Designing a minibinder against a Xanthomonadaceae fimbrial protein

The surface that this binder covers is one face of a helix, together with a neighbouring strand and loop, on a fimbrial protein from Xanthomonadaceae. Methionine, tyrosine, alanine and leucine side chains lie across it, with a lysine toward one end and threonines toward the other.

Target sequence: MFLTASVLIAMSGPADALQWFSGRVTSIEATYMPARIPFRLSEGNTACPIGKALNWANPSVDNNKAIYAALMTSLTTGKRINFVIEDNDVTCTGRFIYLED

Starting binder, 92 residues: DFDYYDFFSKLSKKELEKVLKFFLNFLDKNKKISKRDLEMIASFLAVVFVKDKELALKVFKDFLKKLSKINDPNAKLLLSTSERYLEVLEKQ

Here is the predicted structure of the unmutated complex.
């Protein structure tokens, strides 16, 4: 059984490498509430260029409601969202998200 | 820089119902909604949406009624916001 050393090395790769970008919410899809929230921002990055659908999906319905409200506040007021993904995650699935000034 | 969301999030359901009455009266008496009013009201709607489904349904329905009578760009944004929140709640 000689795979354990290789697996341990692979599993010790860069921990928690993250990318950030921010923008105003330009669209929100309510279709999949309460399970997930596709949305778009006015800006993007290399992995998630402007216009590409971003996604928030949490097992907690309460978390998804709170994030939906933050996204709606951005859409209503023009306040920016900071969106955080795993490094180069082309699925653009959020790890962290918050509303900024 | 006042954090309206944080302020409203600390209020009880009964206190939020008093805030609702204040905003409904404000909308009855005002034909324009400033940027500050927009931010404050949007934060109130967000808190209510998260906090209590039954209260939220009442708030959004009351806001739709009042906002539909105001010809102001920020009132139209709040009207659309209330409609979108209500659609989500009614799907649950």
């Amino acid at each position: 059984m000689f795979l354990t050393a290789s697996v341990l090395i692979a599993m010790s790769g860069p921990a928690d490498a993250l990318q950030w970008f921010s923008g105003r919410v330009t669209s929100i899809e309510a279709t999949y509430m309460p399970a997930r929230i596709p949305f778009r921002l006015s800006e993007g990055n290399t992995a998630c260029p402007i216009g590409k659908a971003l996604n928030w999906a949490n097992p907690s319905v309460d978390n998804n409601k709170a994030i939906y409200a933050a996204l709606m506040t951005s859409l209503t007021t023009g306040k920016r969202i900071n969106f955080v993904i795993e490094d180069n995650d082309v699925t653009c699935t959020g790890r962290f998200i918050y509303l900024e000034d | 820089d006042f954090d309206y969301y944080d302020f409203f999030s600390k209020l009880s359901k009964k206190e939020l119902e008093k805030v609702l009455k204040f905003f409904l009266n404000f909308l009855d008496k005002n034909k324009k909604i400033s940027k500050r009013d927009l931010e404050m009201i949007a934060s109130f709607l967000a808190v209510v949406f998260v906090k209590d489904k039954e209260l939220a349904l009442k708030v959004f329905k009351d806001f739709l009624k009042k906002l539909s009578k105001i010809n102001d760009p920020n009132a139209k944004l709040l009207l659309s916001t209330s409609e979108r929140y209500l659609e989500v709640l009614e799907k649950q």

At the start, the binder's third helix lays Leu38, Glu39 and Ala42 against the target's Thr76 and Thr77, while its Phe49 and Val50 cover target Lys65, Ala66 and Tyr68. The binder's fifth helix gathers Thr81, Arg84 and Tyr85 around target Met72 and sets Val88 against target Met33 and Tyr68.

Each round applies mutations to the baseline, the best binder so far. All structures and binding effects described here are computed, and none has been measured.

1. What do S43N, T81A and R84M do together? Predicted binding is greatly reduced, and the starting design remains the baseline. In that design, binder Thr81 hydrogen-bonds to target Thr76, and binder Arg84 to the backbone of target Ile28, while Ser43 in the third helix has no regular partner. Alanine and methionine side chains cannot make those bonds, but the variant has no reliable modelled position, so the cause is uncertain.

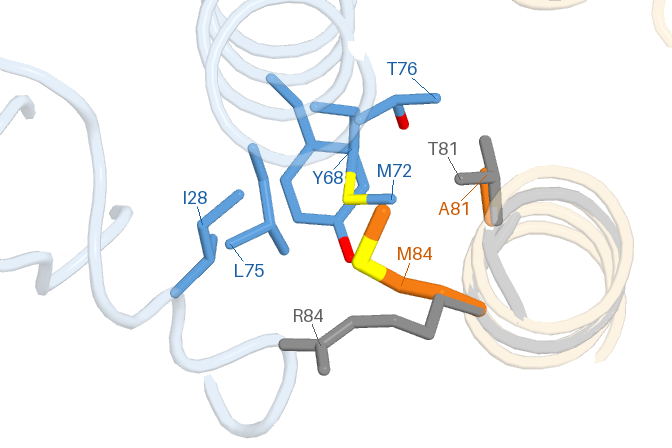
R84M and T81A laid onto the baseline near target Ile28, Met72 and Thr76, with old side chains gray, new ones orange and target residues blue. Each close-up shows one of several predicted models, with close polar atoms joined by dashes; the text goes by what most predictions agree on, which may be fewer bonds.

2. How does the binder fare with T81L, Y85W and K91S? These fifth-helix mutations sharply reduce predicted binding and are dropped. Binder Tyr85 ordinarily rests on target Tyr68, Ala69 and Met72, with Thr81 one turn away, while binder Lys91 only grazes the target loop. Two larger side chains may crowd the centre, though the variant cannot be placed well enough to tell.

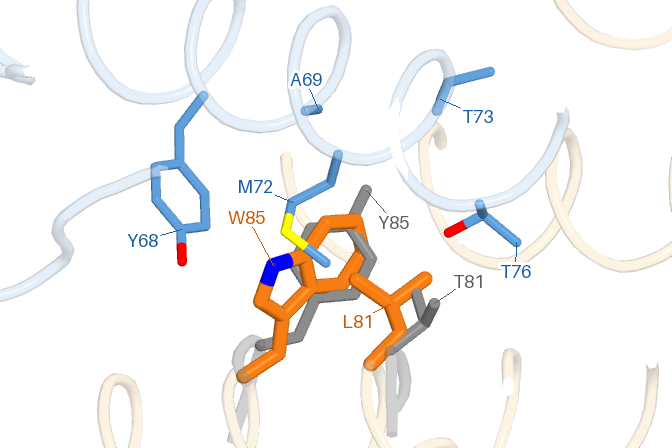
Y85W and T81L overlaid on the baseline beside target Tyr68, Ala69, Met72 and Thr76.

3. What follows from F49W, V50W, L77H and R84M? Predicted binding is again greatly reduced, so the baseline stands. Two bulky tryptophans replace side chains facing target Lys65, Ala66 and Tyr68, histidine replaces a leucine skimming target Thr76, and the arginine that reaches target Ile28 is removed. No dependable complex emerges to separate these effects.

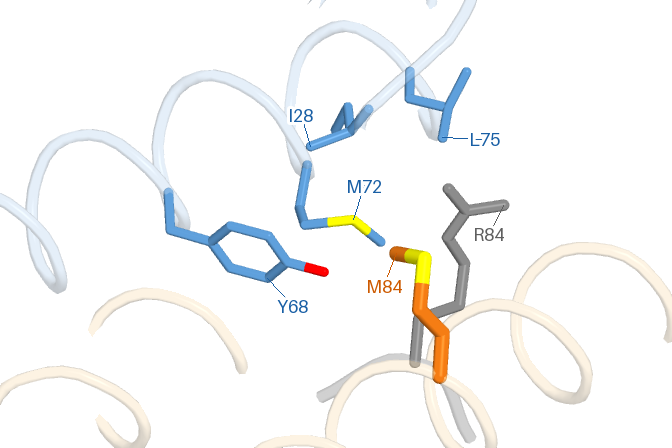
R84M laid onto the baseline among target Ile28, Tyr68, Met72 and Leu75.

4. What about V50E, R84E and K91V? The set is discarded, with predicted binding strongly reduced and the binder's placement unclear. In the baseline, binder Val50 lies against target Ala66, and binder Arg84 along target Met72 and Leu75. Glutamate plausibly suits these nonpolar partners poorly, because shielding its charge from water is costly.

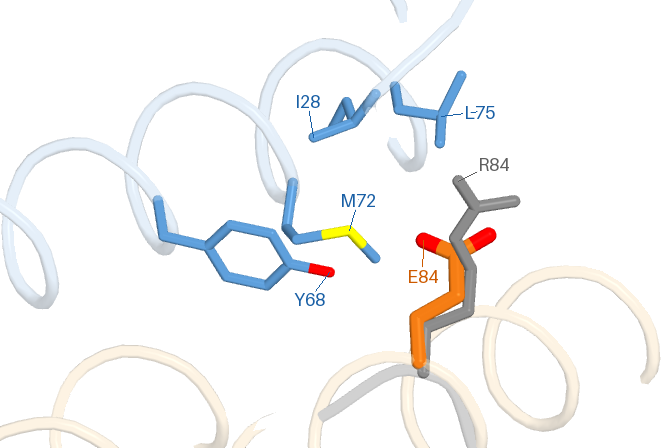
R84E overlaid on the baseline near target Ile28, Met72 and Leu75.

5. What happens with K53N, L77K and T81A? Predicted binding is improved, and all three enter the baseline. In the binder's fourth helix, Asn53 hydrogen-bonds to target Lys65, where the old lysine had no steady contact, and the backbone of binder Phe49 gains a bond to the same residue. Binder Ala81 touches target Thr76 but gives up threonine's hydrogen bond and its contact with target Met72, while position 77 stays peripheral. A neutral amide probably suits the target lysine better than another positive charge, though no mutation is tested alone here.

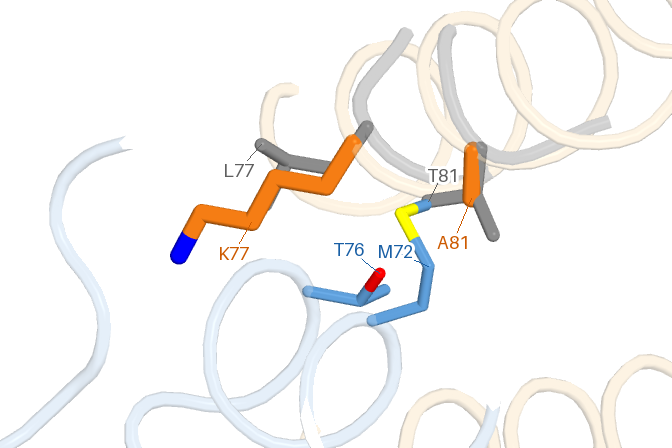
T81A and L77K beside target Met72 and Thr76.

6. Where do E39P, Y85D and V88L lead? They lead to greatly reduced predicted binding, and none is kept. Proline may distort the third helix where binder Glu39 meets target Thr77 and Lys79. Aspartate puts a charge in place of the ring covering target Tyr68, Ala69 and Met72, and leucine adds bulk by target Met33. Without a trustworthy pose, each remains only a possible cause.

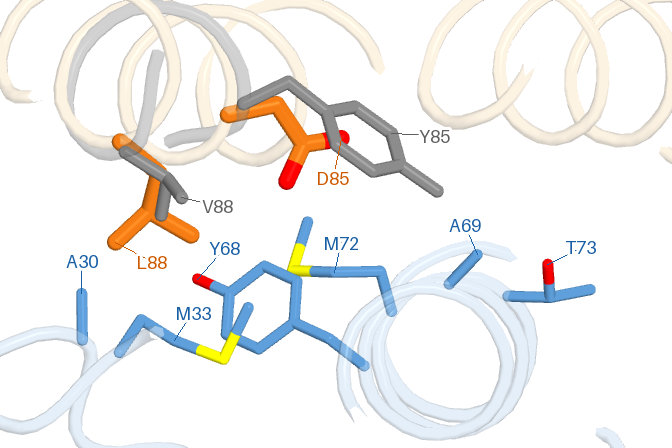
Y85D and V88L laid onto the baseline near target Met33, Tyr68, Ala69 and Met72.

7. What does N53W do alone? It reduces predicted binding, so the binder keeps Asn53. Tryptophan leans on target Lys65, but that lysine loses its hydrogen bonds to binder position 53 and the Phe49 backbone. New contacts with target Tyr68 and Ala30 do not compensate, which suggests that the polar pairing is worth more than the added surface.

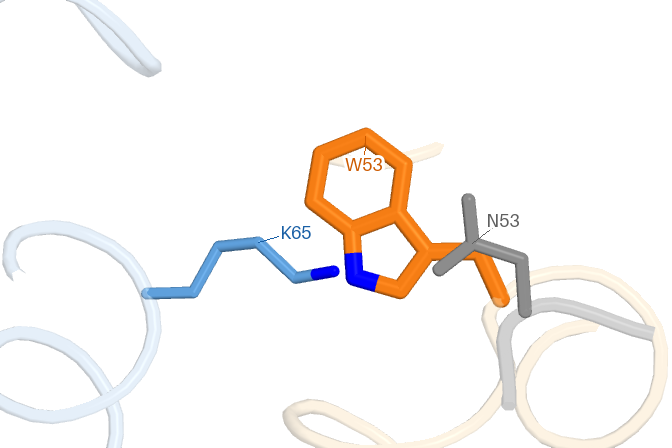
N53W next to target Lys65.

8. How does R84M fare by itself? Predicted binding is improved, and Met84 joins the baseline. Arginine, which by now lacks its bond to target Ile28, lies on target Met72 and Leu75. Methionine keeps that packing without a charge, probably a better match for these nonpolar partners. Its backbone also hydrogen-bonds to target Tyr68, and binder Glu87 reaches target Ala30, although binder Ala81 eases off target Thr76. The losses in rounds 1 and 3 therefore likely reflect the accompanying mutations or the earlier baseline.

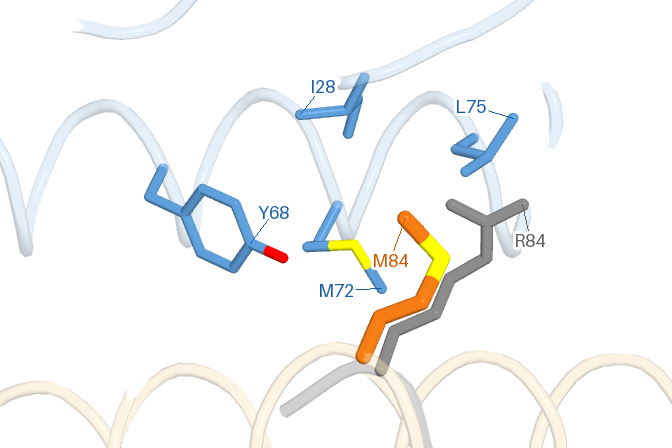
R84M among target Ile28, Tyr68, Met72 and Leu75.

9. What comes of Y5F, A46S, K77F and Q92S? Predicted binding is heavily reduced, and the baseline holds. Binder Ala46, in the third helix, sits lightly by target Ala69 and Thr73, and serine there gains a hydrogen bond to that threonine. Position 77 loses its faint touch on target Thr76, while positions 5 and 92 stay out of steady contact. These small shifts do not explain so large a loss.

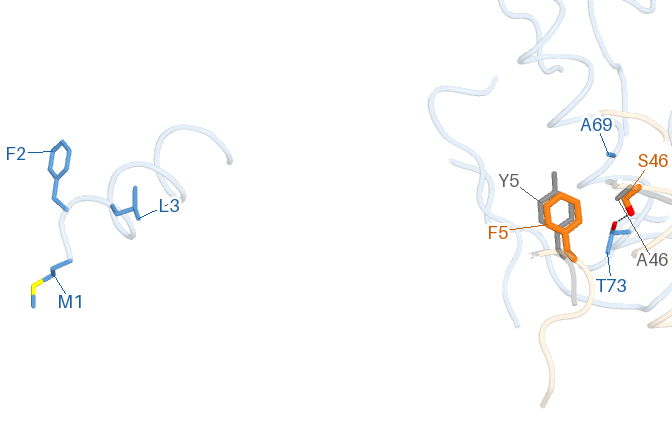
A46S and Y5F with target Met1, Phe2, Leu3, Ala69 and Thr73.

10. What is the effect of E39R, L78F and Q92F? The result is a large reduction in predicted binding, and all are dropped. Arginine at binder position 39 could repel target Lys79, and phenylalanine may be too large where binder Leu78 brushes target Thr76. Both ideas are tentative, since the variant finds no convincing position on the target.

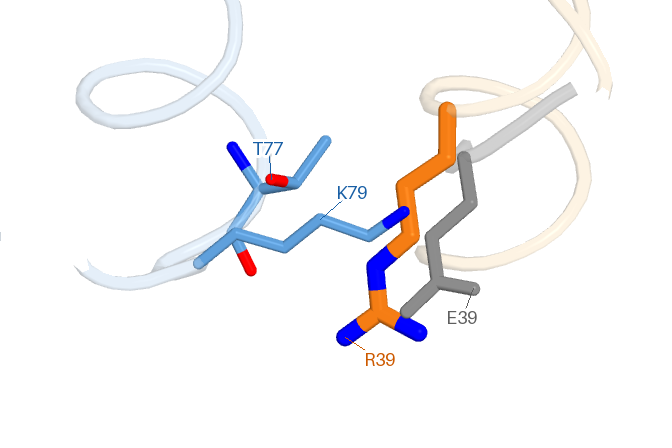
E39R overlaid on the baseline beside target Thr77 and Lys79.

11. What does V50W do on its own? Predicted binding is reduced, and valine stays. Binder Val50 lightly touches target Lys65, Ala66 and Ala69. Tryptophan presses on that lysine, which loses its hydrogen bond to the backbone of binder Phe49. As in round 7, a large ring seems to disturb a useful polar contact.

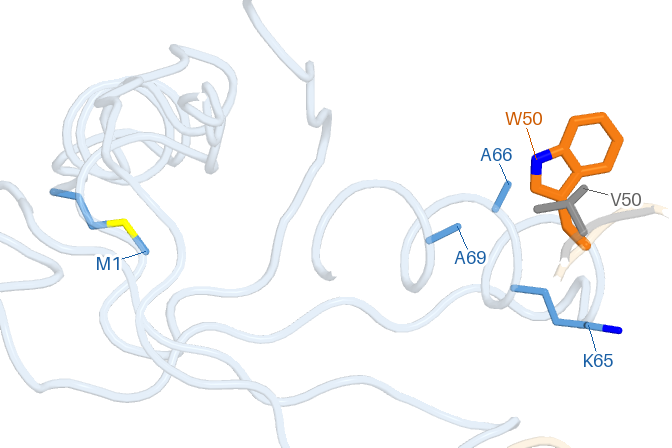
V50W near target Lys65, Ala66 and Ala69.

12. How does the design respond to Y5L? Predicted binding is essentially unchanged, and the mutation is not adopted. Tyr5, in the binder's first helix, has no lasting contact, and leucine only grazes target Leu99, consistent with a position outside the main interface.

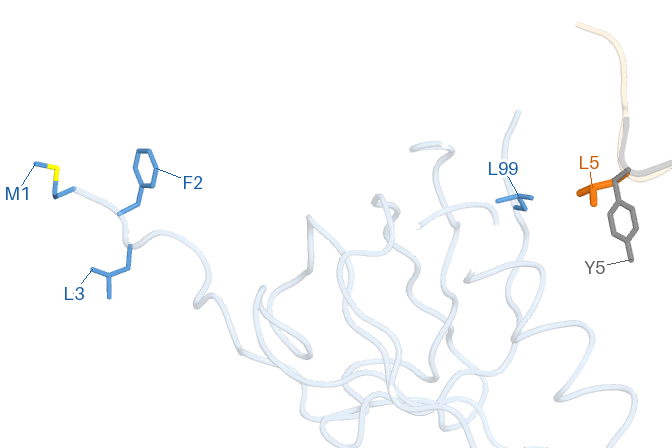
Y5L with target Met1, Phe2, Leu3 and Leu99.

13. What about L27F, E39D, K65E and N71D? They leave predicted binding about the same, so the baseline is retained. Binder positions 27, 65 and 71 engage the target neither before nor after. The shorter Asp39 loosens the binder's contact with target Thr77, apparently at little cost.

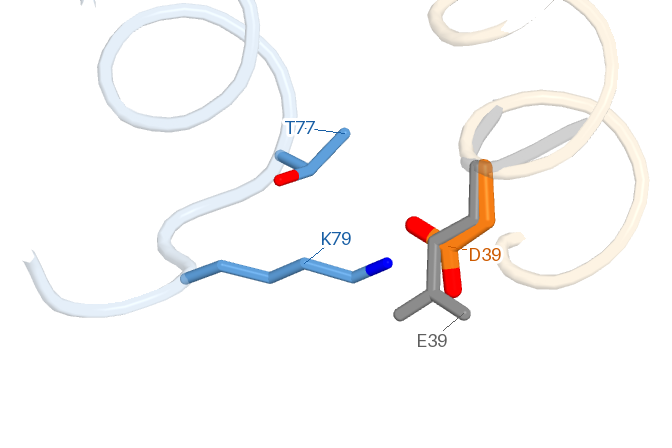
E39D beside target Thr77 and Lys79.

14. What happens with A42L? This single mutation greatly reduces predicted binding and is rejected. Leucine rests on target Thr76 as alanine does, but binder Leu38 and Glu39 both come away from target Thr77. Added fifth-helix contacts with target Met72 and Ile28 do not make up for it. The larger side chain probably props this end of the third helix off the surface.

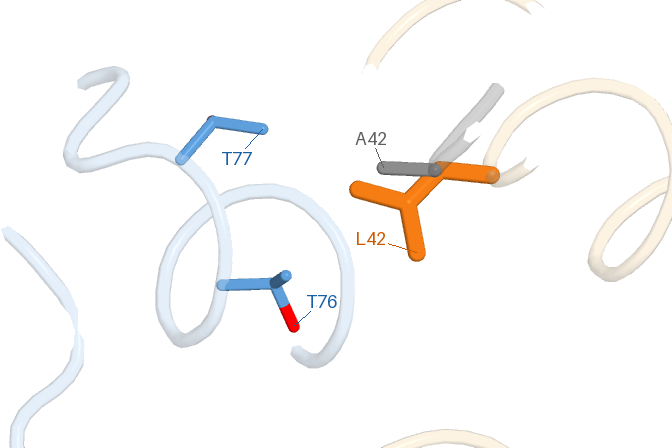
A42L facing target Thr76 and Thr77.

15. Where do L20F, E39D, S80N and Q92L take the design? Predicted binding is improved, and all four are carried forward. At the binder's tail, Leu92 settles against target Pro34 and Lys65, where glutamine had no stable contact. Binder Asn80 skims target Leu75, binder Asp39 loosens from target Thr77, and position 20 stays clear. Binder Lys35 gains a hydrogen bond to the backbone of target Thr77, as binder Lys91 loses one to that of target Thr31. The new nonpolar contact at the tail is a plausible contributor, but it is not isolated.

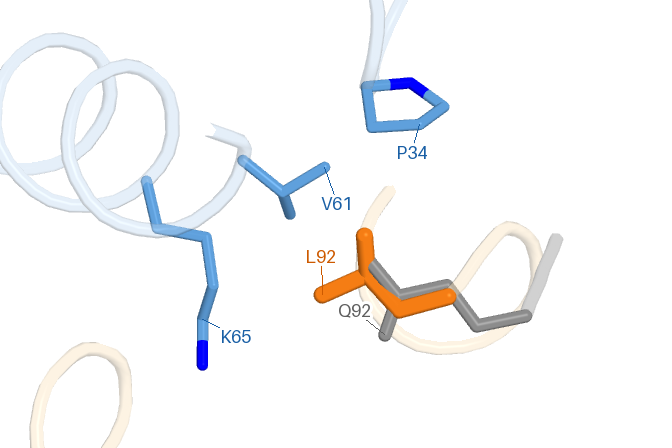
Q92L near target Pro34, Val61 and Lys65.

16. What do K35H, F49W, V50E and Y85I do together? Predicted binding is sharply reduced, leaving the baseline in place. The mutations remove the lysine bonded to target Thr77, put a charge near target Ala66, and replace both binder rings that lie on target Tyr68. No reliable arrangement is found, so the loss cannot be apportioned.

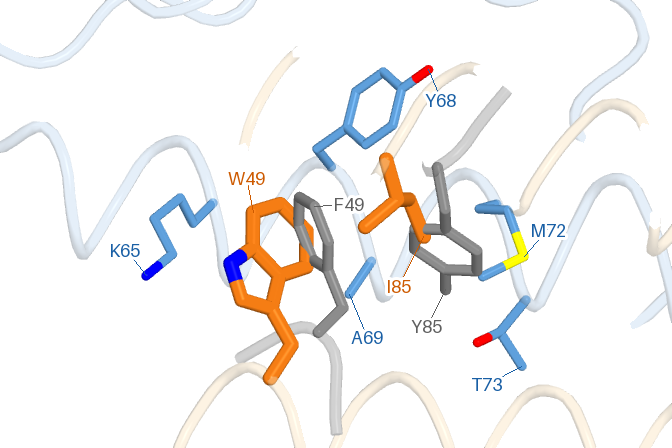
F49W and Y85I laid onto the baseline by target Lys65, Tyr68, Ala69 and Met72.

17. How do K35T, L38E and N80W fare? They strongly reduce predicted binding and are set aside. Binder Thr35 lacks lysine's bond to target Thr77, position 38 shifts from that threonine to target Thr76, and binder Trp80 lies on target Leu75. Binder Asp39 gains a salt bridge to target Lys79, but binder Asp1 nears the like-charged target Asp101. Losing the hold on target Thr77 may outweigh the gains.

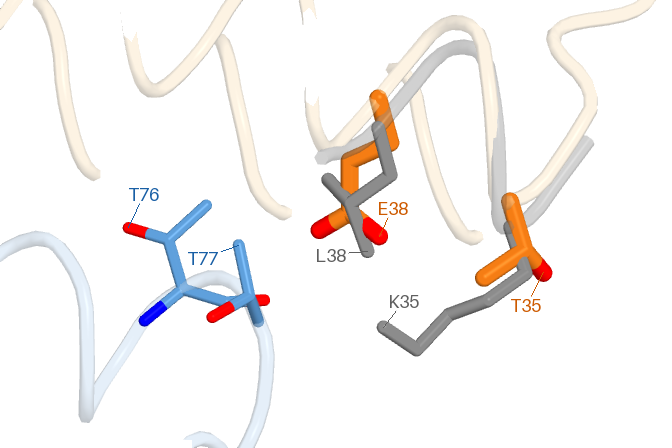
L38E and K35T beside target Thr76 and Thr77.

18. What follows from A46E, K77R and Y85Q? Predicted binding is greatly reduced, and none is retained. Binder Gln85 still touches target Met72 but loses the ring's contacts with target Tyr68 and Ala69. Binder Glu46 meets that alanine and hydrogen-bonds to target Thr73, while binder Arg77 rests on target Thr76. The backbone bond from binder Phe49 to target Lys65 also disappears. Both the missing ring and a charge within the interface are plausible causes.

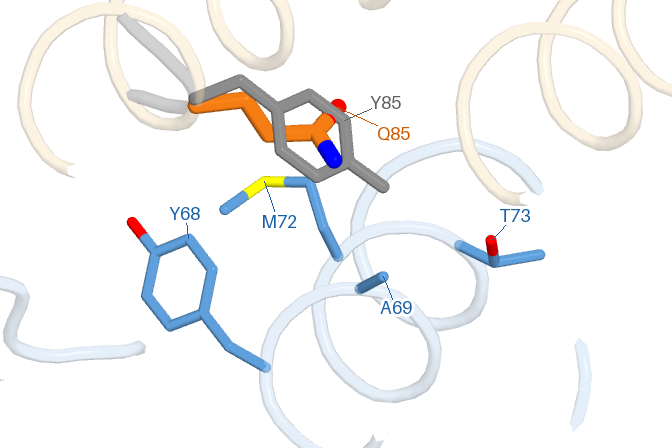
Y85Q over target Tyr68, Ala69, Met72 and Thr73.

19. What does A81L do alone? Predicted binding is steeply reduced, so the binder keeps Ala81. Leucine makes fuller contact with target Met72 and Thr76, yet binder Leu38 slides from target Thr77 to Thr76. As in round 14, extra bulk appears to unseat the third helix.

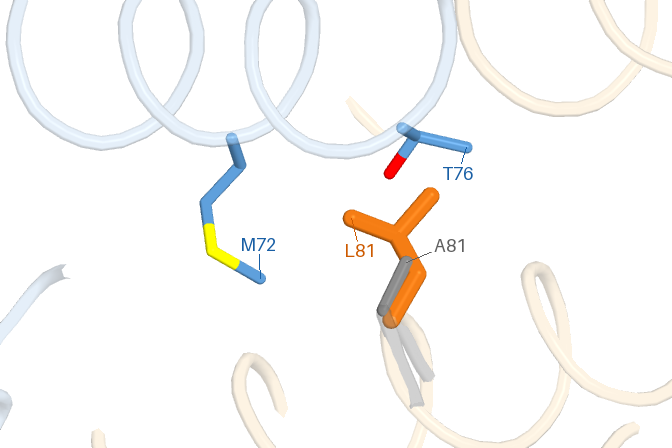
A81L against target Met72 and Thr76.

The best design is the baseline from round 15, with predicted binding greatly improved over the start. It carries L20F, E39D, K53N, L77K, S80N, T81A, R84M and Q92L.

Final sequence: DFDYYDFFSKLSKKELEKVFKFFLNFLDKNKKISKRDLDMIASFLAVVFVKDNELALKVFKDFLKKLSKINDPNAKKLLNASEMYLEVLEKL

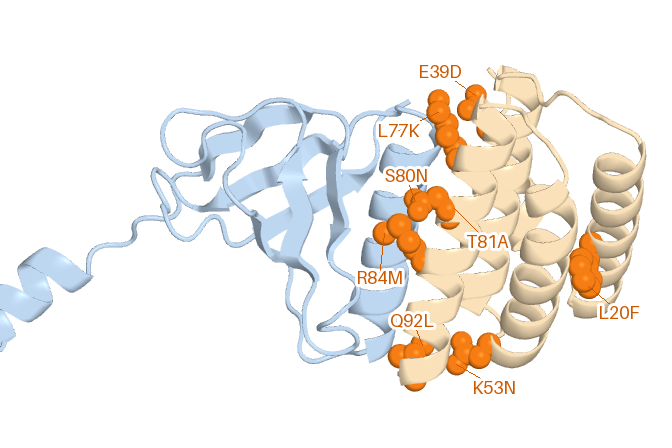
The whole final complex, with the target pale blue, the binder pale orange and side chains that differ from the start as orange spheres.

The predictions favor a binder with a nonpolar centre. Aromatic Phe49 and Tyr85, with Met84 and Val88, cover the target's Tyr68, Ala69, Met72, Leu75 and Met33. Methionine at binder position 84 has direct support, whereas the rings are only ever replaced alongside other mutations. Binder Glu87, Lys91 and Leu92 extend the covered area over the target loop from Ala30 to Pro34.

At the ends of the site, the predictions favor hydrogen bonds. Target Lys65 pairs with the binder's small, neutral Asn53 and the Phe49 backbone, while target Thr77 takes a backbone bond from binder Lys35 and packing from binder Leu38. Facing target Thr76, binder positions 42 and 81 do best kept small, as alanine.

The clearest things to avoid are leucine at binder position 42 or 81 and tryptophan at 50 or 53, each of which reduces predicted binding by itself. Acidic side chains at 38, 46, 50, 84 or 85 also look unfavorable, though that evidence comes only from combined mutations. On this surface, added bulk is not expected to help when it displaces the contacts at target Lys65 or Thr77.